Researcher: The target is intraflagellar transport protein 56-like protein from Bilateria, possibly a single domain of it: MGQFFYSAKAFDLLEKIDTNPEYWEGKRGACCGLFQMIVAKKEPKEMIHEIFTLLRNSSNPQTEQIIKVMKNWGKENNVIV

The starting binder is a nanobody: QVQLVESGGGLVQAGGSLRLSCAASGRTSSITVMGWFRQAPGKEREFVAAISIRGGSTYYADSVKGRFTISRDNAKNTVYLQMNSLKPEDTAVYYCAALTVARDSSGNLEPSFYWGQGTQVTVSS

Computed backbone of the complex, before any changes:
């Protein structure tokens, strides 16, 4: 697991405990970084499911739009999403 | 840097209770959250409970809600996990965790986890 995954998990926990918009912003950024590592083949593509779980823990209205983009990539790359 | 020392693990019969302690030392002023994770043999480390150091808010995994209580003593930089109604499936190494938050040179939040050595909890049937 790379630093993006652990950073995303840290922000996810912080967001659960405290309503600070910077925690969502941090989680979104870490999840996007992890996704970029998956695209670059530096992380296993199955890690995309961890991203979905972390993003869906938030009530942010952009969550499903972000997930939709990543699902389209997954379908094009033979990842069951 | 933060050092965490757990204590209070052991062997207990199903239905029994244990209380875990975790004392933090070092740069404790940057700690935002403390909590507990656990890892059973052959399984991934899983979240158990957490407490906000300043606000006192708590959060629990569904599998422990109603049975476990996390609490803090900020004067001693110590958190506790009271574990009641223990079940064999609670058997695991329990790790104390601390979460610090700092800003990097670009002003972005940079969280870091610190981990204790772990304490074994074994629940016999």
């Amino acid at each position: 697991m790379g630093q993006f995954f652990y950073s995303a998990k840290a922000f996810d926990l912080l967001e659960k405990i405290d309503t600070n918009p910077e925690y969502w912003e941090g989680k979104r950024g870490a999840c996007c970084g992890l996704f970029q590592m998956i695209v670059a083949k530096k992380e296993p593509k199955e890690m995309i499911h961890e991203i979905f779980t972390l993003l869906r823990n938030s009530s942010n209205p952009q969550t499903e739009q972000i997930i939709k983009v990543m699902k389209n990539w997954g379908k094009e790359n033979n990842v069951i999403v | 840097q933060v050092q965490l020392v757990e204590s209070g693990g052991g062997l207990v019969q199903a239905g029994g209770s244990l209380r875990l302690s975790c004392a933090a030392s070092g740069r404790t002023s940057s700690i935002t959250v403390m909590g507990w994770f656990r890892q059973a043999p052959g399984k991934e480390r899983e979240f158990v409970a957490a407490i906000s150091i300043r606000g006192g808010s708590t959060y629990y995994a569904d599998s422990v809600k109603g049975r476990f209580t996390i609490s803090r003593d900020n004067a001693k930089n110590t958190v506790y996990l009271q574990m009641n109604s223990l079940k064999p499936e609670d058997t695991a190494v329990y790790y104390c965790a601390a979460l610090t938050v700092a800003r990097d040179s670009s002003g972005n939040l940079e969280p870091s986890f610190y981990w204790g050595q772990g304490t074994q909890v074994t629940v016999s049937s």

Where does it sit?

Modeller: On a mostly helical patch, where the target's Ala10, Phe11, Leu13, Leu14 and Ile17 form a hydrophobic face near Lys16, Asp18 and Glu22. Numbering is sequential along each chain, with no antibody scheme. Every structure and outcome here is predicted, and no binding has been measured. Each mutant is compared with the template, the best design so far.

Researcher: Take Y59W with V101W. The binder's Tyr59 in CDR2 rests against target Lys16, and Val101 in CDR3 against Leu14. What's the effect on binding?

Modeller: Negative, and strongly so in the prediction. No reliable pose emerges. Two bulky indoles may crowd the interface, but their effects can't be separated.

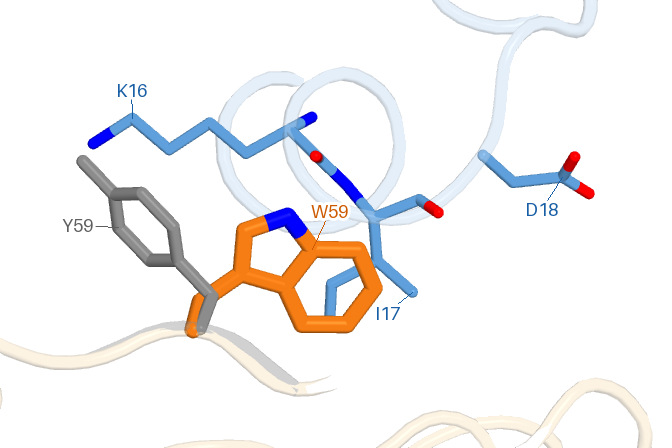
Y59W, overlaid on the template's pose near target Lys16, Ile17 and Asp18, with the old side chain gray, the new one orange and the target blue. Only one of the repeated predictions is pictured each time, with dashes for its possible hydrogen bonds; the text counts only contacts that most of the models share.

Researcher: Next, G55S with F113W. CDR2's Gly55 has no consistent contact, while CDR3's Phe113 lies against target Ala10 and Leu13. Stronger binder, weaker binder or no change?

Modeller: Stronger binder, as predicted, so this becomes the template. Ser55 hydrogen-bonds to target Asp18. Trp113 keeps the old contacts and adds target Tyr6, both packing against it and hydrogen-bonding to its backbone. The binder's Pro111 also reaches Ser7. Both new side chains supply a hydrogen-bond donor the old ones lacked, so either could be helping.

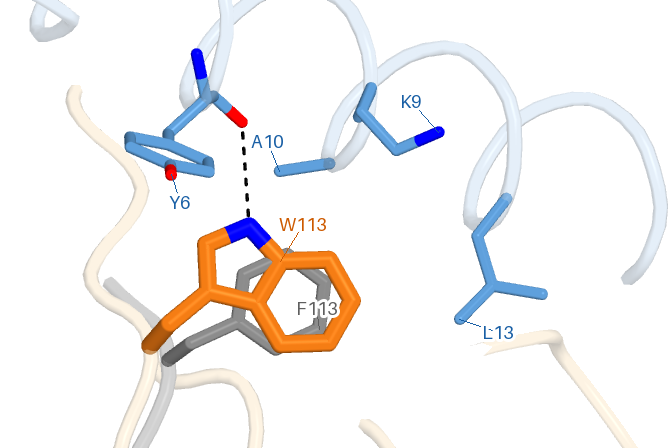
F113W beside target Tyr6, Lys9, Ala10 and Leu13.

Researcher: CDR2's Ser57 grazes target Ile17 and Asp18, and CDR3's Pro111 nestles against Ser7, Ala10 and Phe11. What happens with S57R and P111R?

Modeller: Predicted binding deteriorates sharply, with no dependable pose. A long, charged arginine seems ill suited to proline's snug, largely nonpolar spot, though this pair doesn't isolate it.

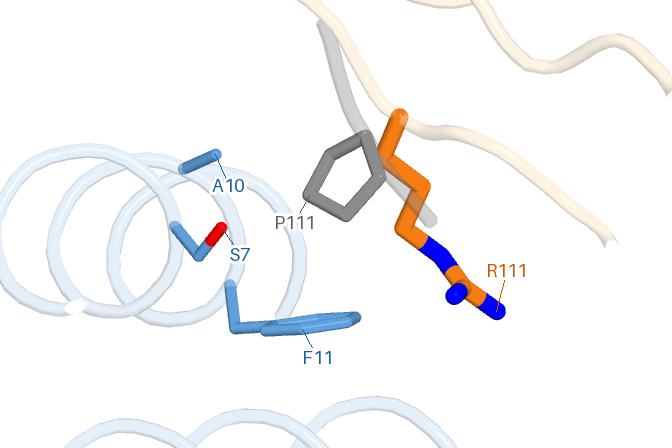
P111R, overlaid on the template's pose near target Ser7, Ala10 and Phe11.

Researcher: V33I, Y59R and P111A: keep or toss? CDR1's Val33 touches target Ile17, Tyr59 touches Lys16, and Pro111 sits as before.

Modeller: Toss; modelled binding is much worse. Ile33 spreads over target Leu13, Leu14 and Ile17, and Arg59 meets Lys16 and Ile17, but Ala111 retains only Phe11. Despite a new salt bridge to target Glu25, other binder residues lose Leu13, Leu14 and Tyr23. Removing the proline ring and placing a positive charge beside lysine could both hurt.

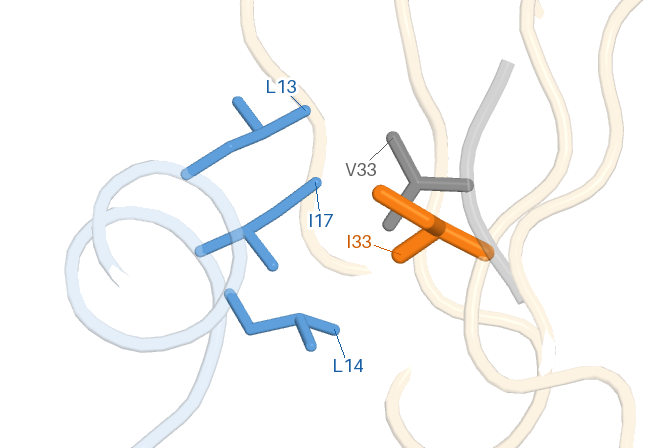
V33I beside target Leu13, Leu14 and Ile17.

Researcher: Should I prioritize P111Q with W113L? The binder's proline and tryptophan together cover target Tyr6, Ser7, Ala10, Phe11 and Leu13.

Modeller: No, predicted binding falls steeply, and the placement is uncertain. Glutamine is polar and flexible, and leucine's side chain can't hydrogen-bond, so both footholds may weaken together.

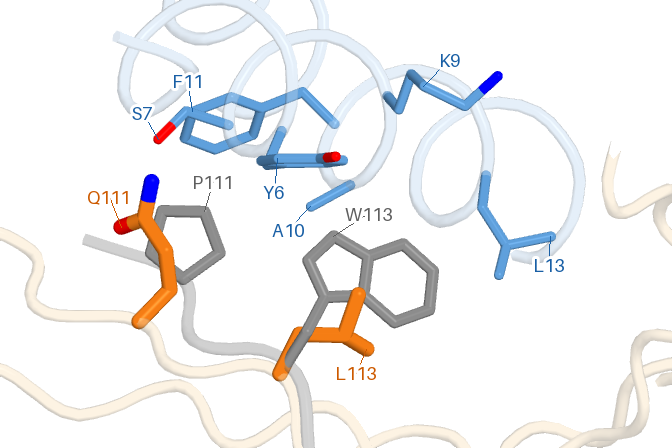
P111Q and W113L, overlaid on the template's pose near target Tyr6, Ser7, Ala10, Phe11 and Leu13.

Researcher: Now S55R with W113L. Ser55 hydrogen-bonds to target Asp18, and Trp113 to the Tyr6 backbone. In a word?

Modeller: Negative, by a wide predicted margin. Arg55 forms a salt bridge with target Asp18 and a hydrogen bond to Thr19, but Leu113 makes no lasting contact. The new polar contacts apparently can't replace the indole's broad packing.

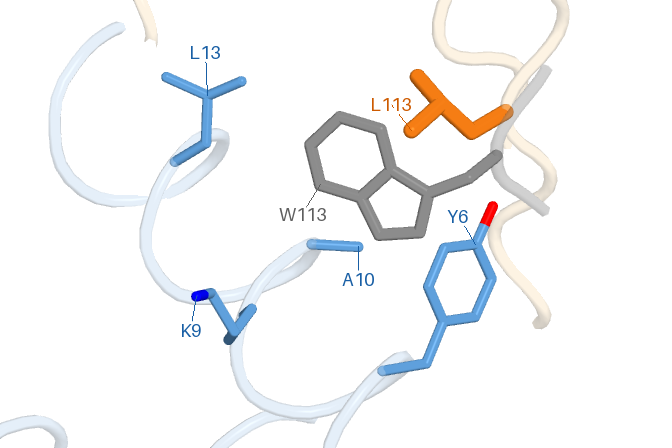
W113L beside target Tyr6, Lys9, Ala10 and Leu13.

Researcher: CDR3's Leu99 lies against target Ala10 and Leu14. Which bin for L99I, with P111V and W113L replacing the same proline and tryptophan?

Modeller: Weaker binder, in the prediction. Ile99 adds target Leu13, Val111 preserves the proline's partners, and the binder's Val33 gains Leu13 and Leu14. Leu113 only brushes Tyr6, making it the likeliest liability. Compact, nonpolar valine may explain why this drop is milder.

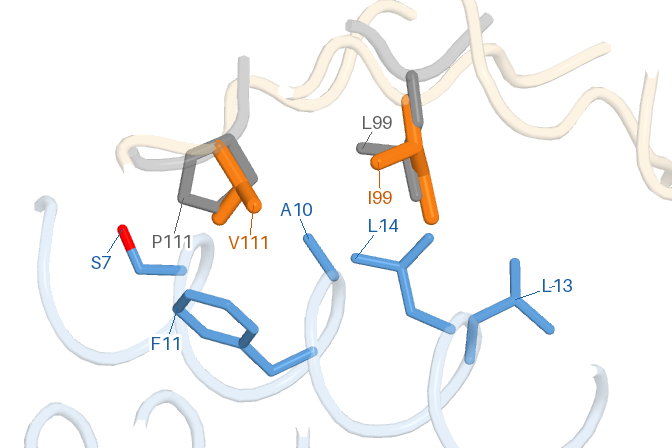
P111V and L99I beside target Ser7, Ala10, Phe11, Leu13 and Leu14.

Researcher: What happens with S52Y, V101F and R103Y? CDR2's Ser52 hydrogen-bonds to target Asp18, Val101 touches Leu14, and CDR3's Arg103 forms a salt bridge with Glu22.

Modeller: Binding is expected to deteriorate badly. The pose shifts, with Tyr52 against target Leu13 and Ile17, and Phe101 against Ala10, Phe11 and Leu14. Tyr103 hydrogen-bonds to Glu22 without the charge pairing, and both serine bonds to Asp18 disappear. The added rings probably force a less suitable fit.

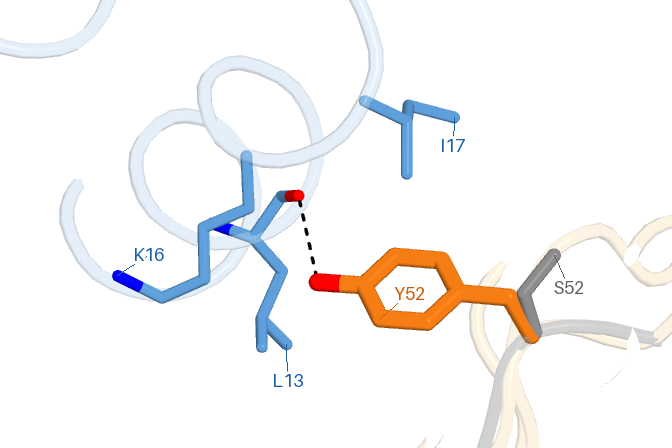
S52Y near target Leu13, Lys16 and Ile17, with the old binder overlaid on the new pose.

Researcher: Keep or toss I51T, S52E and S57G, all in CDR2? Ile51 skims target Ile17, Ser52 bonds to Asp18, and Ser57 skims both.

Modeller: Toss; computed binding worsens greatly. Thr51 and Gly57 have no stable contacts, Glu52 lies against target Ile17, and neither it nor Ser55 bonds to Asp18. Replacing a donor with a negative charge near aspartate plausibly repels the loop.

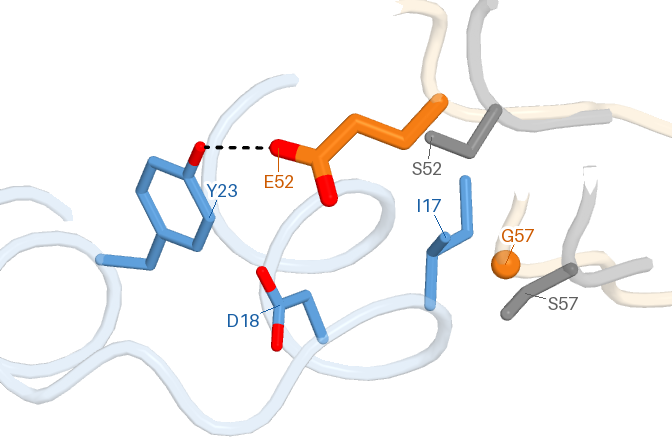
S52E and S57G beside target Ile17, Asp18 and Tyr23.

Researcher: Should I prioritize V33I with W113L? Val33 touches target Ile17, and Trp113 covers Tyr6, Ala10 and Leu13.

Modeller: No, expected binding drops a long way, without a trustworthy pose. Every mutant carrying Leu113 has fared worse, which points to the missing indole, though extra bulk at 33 may contribute.

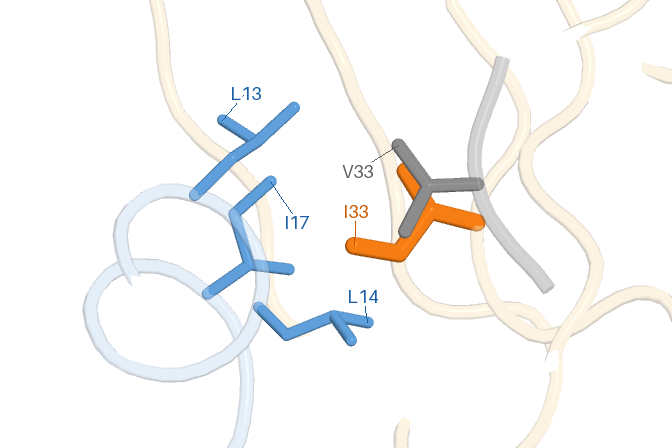
V33I near target Leu13, Leu14 and Ile17.

Researcher: Consider V33A, S52N and A102V. Val33 meets target Ile17, Ser52 bonds to Asp18, and CDR3's Ala102 has no regular partner. One word?

Modeller: Positive, in the prediction, and all three enter the template. Asn52 keeps the bond to target Asp18, packs against Ile17 and bonds to its backbone. Ala33 only grazes the target, and Val102 has no persistent contact. The binder's Ser57 settles against Ile17, while Ser55 loses its bond and Val101 eases off Leu14. The amide's extra reach is a plausible cause, perhaps helped by room at 33.

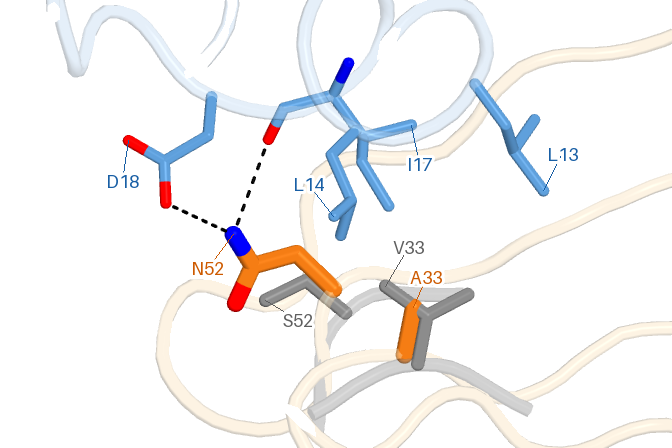
S52N and V33A beside target Leu13, Leu14, Ile17 and Asp18.

Researcher: Sort Y59W, L109Q and W113S. Tyr59 touches target Lys16, CDR3's Leu109 lies against Phe11, Glu22 and Tyr23, and Trp113 holds the Tyr6 end.

Modeller: A much weaker predicted binder, with no convincing pose. Two hydrophobic CDR3 side chains turn polar, probably sacrificing buried surface. The share owed to Trp59 is unclear.

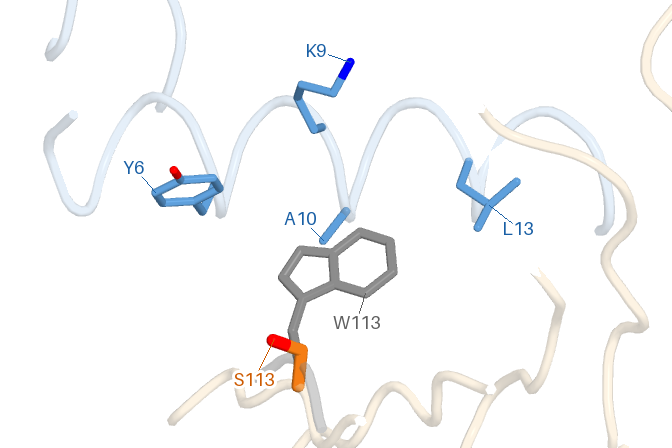
W113S, overlaid on the template's pose near target Tyr6, Lys9, Ala10 and Leu13.

Researcher: What happens with L99I, R103P and P111Y? Leu99 touches target Ala10 and Leu14, Arg103 pairs with Glu22, and Pro111 meets Ser7, Ala10 and Phe11.

Modeller: Modelled binding deteriorates severely, and the placement is unresolved. Proline at 103 can't form the salt bridge and may distort CDR3, while tyrosine may be too large for 111.

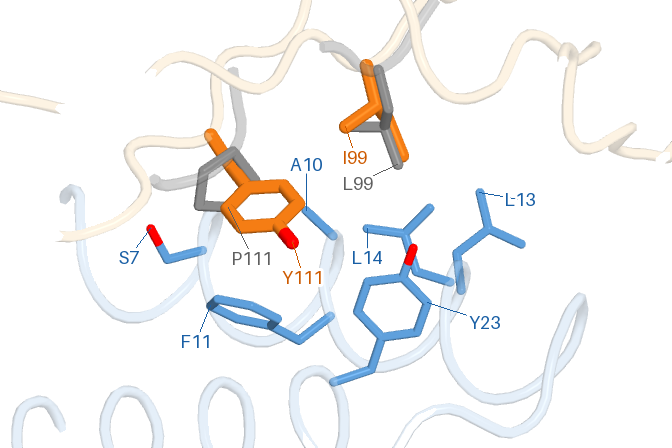
P111Y and L99I near target Ser7, Ala10, Phe11, Leu13, Leu14 and Tyr23.

Researcher: Keep or toss I51L, S57R and V101I? Ile51 brushes target Ile17, Ser57 rests on it, and Val101 brushes Leu14.

Modeller: Either. Predicted binding is about level, so the template stays. Leu51 and Arg57 repeat the old contacts, while Ile101 packs against target Leu14 and Tyr23 without evident net benefit. Arg57 is tolerated here, which suggests P111R drove the earlier loss, albeit on another template.

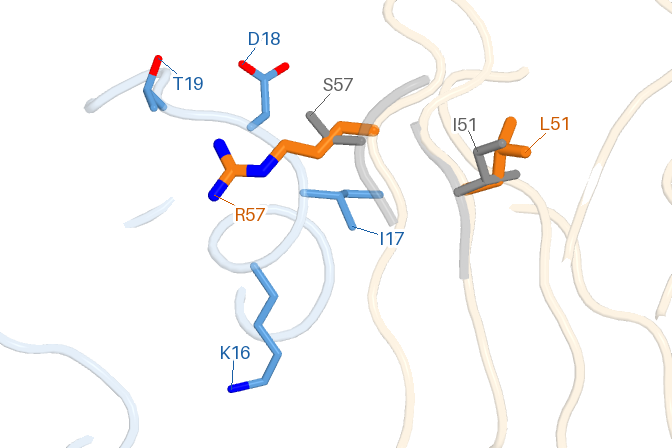
S57R and I51L beside target Lys16, Ile17, Asp18 and Thr19.

Researcher: Should I prioritize S57Y, R103P and L109S? Ser57 touches target Ile17, Arg103 pairs with Glu22, and Leu109 covers Phe11, Glu22 and Tyr23.

Modeller: No, computed binding falls heavily. Tyr57 still meets target Ile17 and the binder's Leu99 gains Leu13, but Pro103 loses contact and Ser109 hardly reaches Phe11. Giving up both the salt bridge and the neighbouring hydrophobic packing probably explains it.

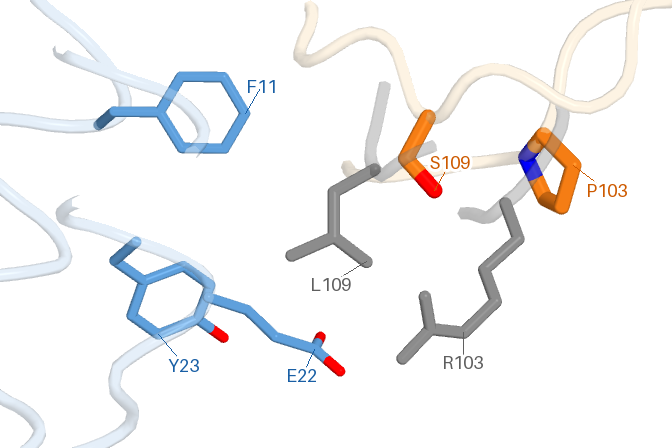
L109S and R103P beside target Phe11, Glu22 and Tyr23.

Researcher: And S57N with L99I? Ser57 rests on target Ile17, and Leu99 on Ala10 and Leu14.

Modeller: Positive, as modelled, and both are retained. Asn57 hydrogen-bonds to target Asp18, and Ser55 regains its bond there. Asn52 lets go of Ile17 to pack against Asp18, while the binder's Ala50 picks up Ile17. Ile99 adds Leu13. Surrounding the carboxylate with donors and filling out the hydrophobic face may both help. Ile99's earlier poor showings could reflect its companion mutations.

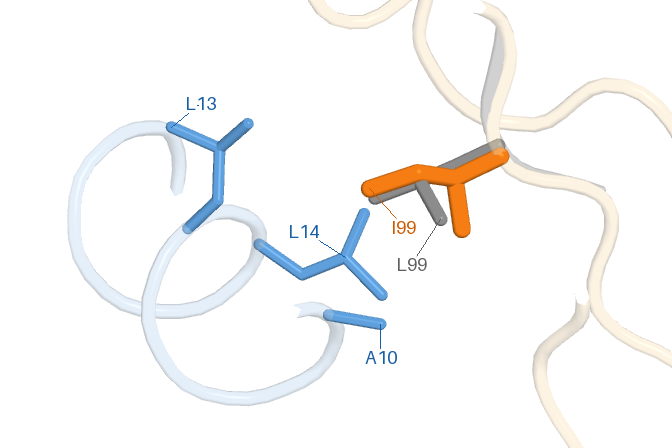
L99I beside target Ala10, Leu13 and Leu14.

Researcher: Which design is best overall?

Modeller: That last one, carrying V33A, S52N, G55S, S57N, L99I, A102V and F113W. It is predicted to bind far better than the start, with a confidently modelled interface.

Its sequence is: QVQLVESGGGLVQAGGSLRLSCAASGRTSSITAMGWFRQAPGKEREFVAAINIRSGNTYYADSVKGRFTISRDNAKNTVYLQMNSLKPEDTAVYYCAAITVVRDSSGNLEPSWYWGQGTQVTVSS

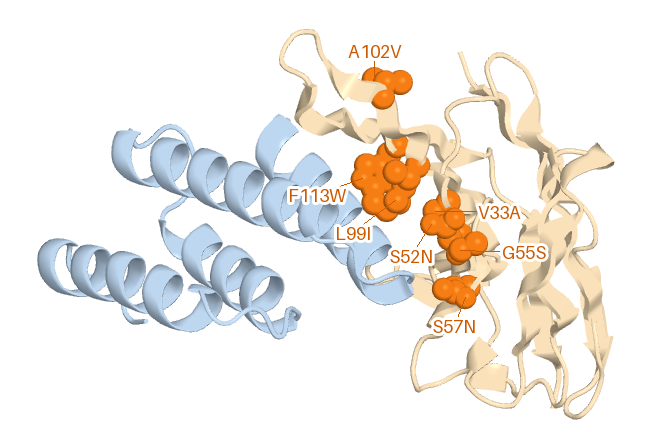
The final complex, with the target pale blue, the binder pale orange and side chains that differ from the start as orange spheres.

Researcher: So what does this target want from a binder?

Modeller: The predictions favor close nonpolar packing along the helix, flanked by polar anchors. In CDR3, that means tryptophan at 113 for target Tyr6, compact proline at 111 for Ser7, Ala10 and Phe11, and aliphatic side chains at 99 and 109 for the leucines and aromatic rings. Arg103 supplies the charge for target Glu22. In CDR2, small neutral donors at 52, 55 and 57 suit target Asp18. The binder's Thr32, Phe47, Ala50 and Tyr59 complete the packing.

They disfavor a small or aliphatic residue at 113, large or polar ones at 111, a polar one at 109, losing Arg103, an acid near target Asp18, and extra bulk at 33 or rings at 52 and 101. Because every mutant combines mutations, these preferences remain inferences.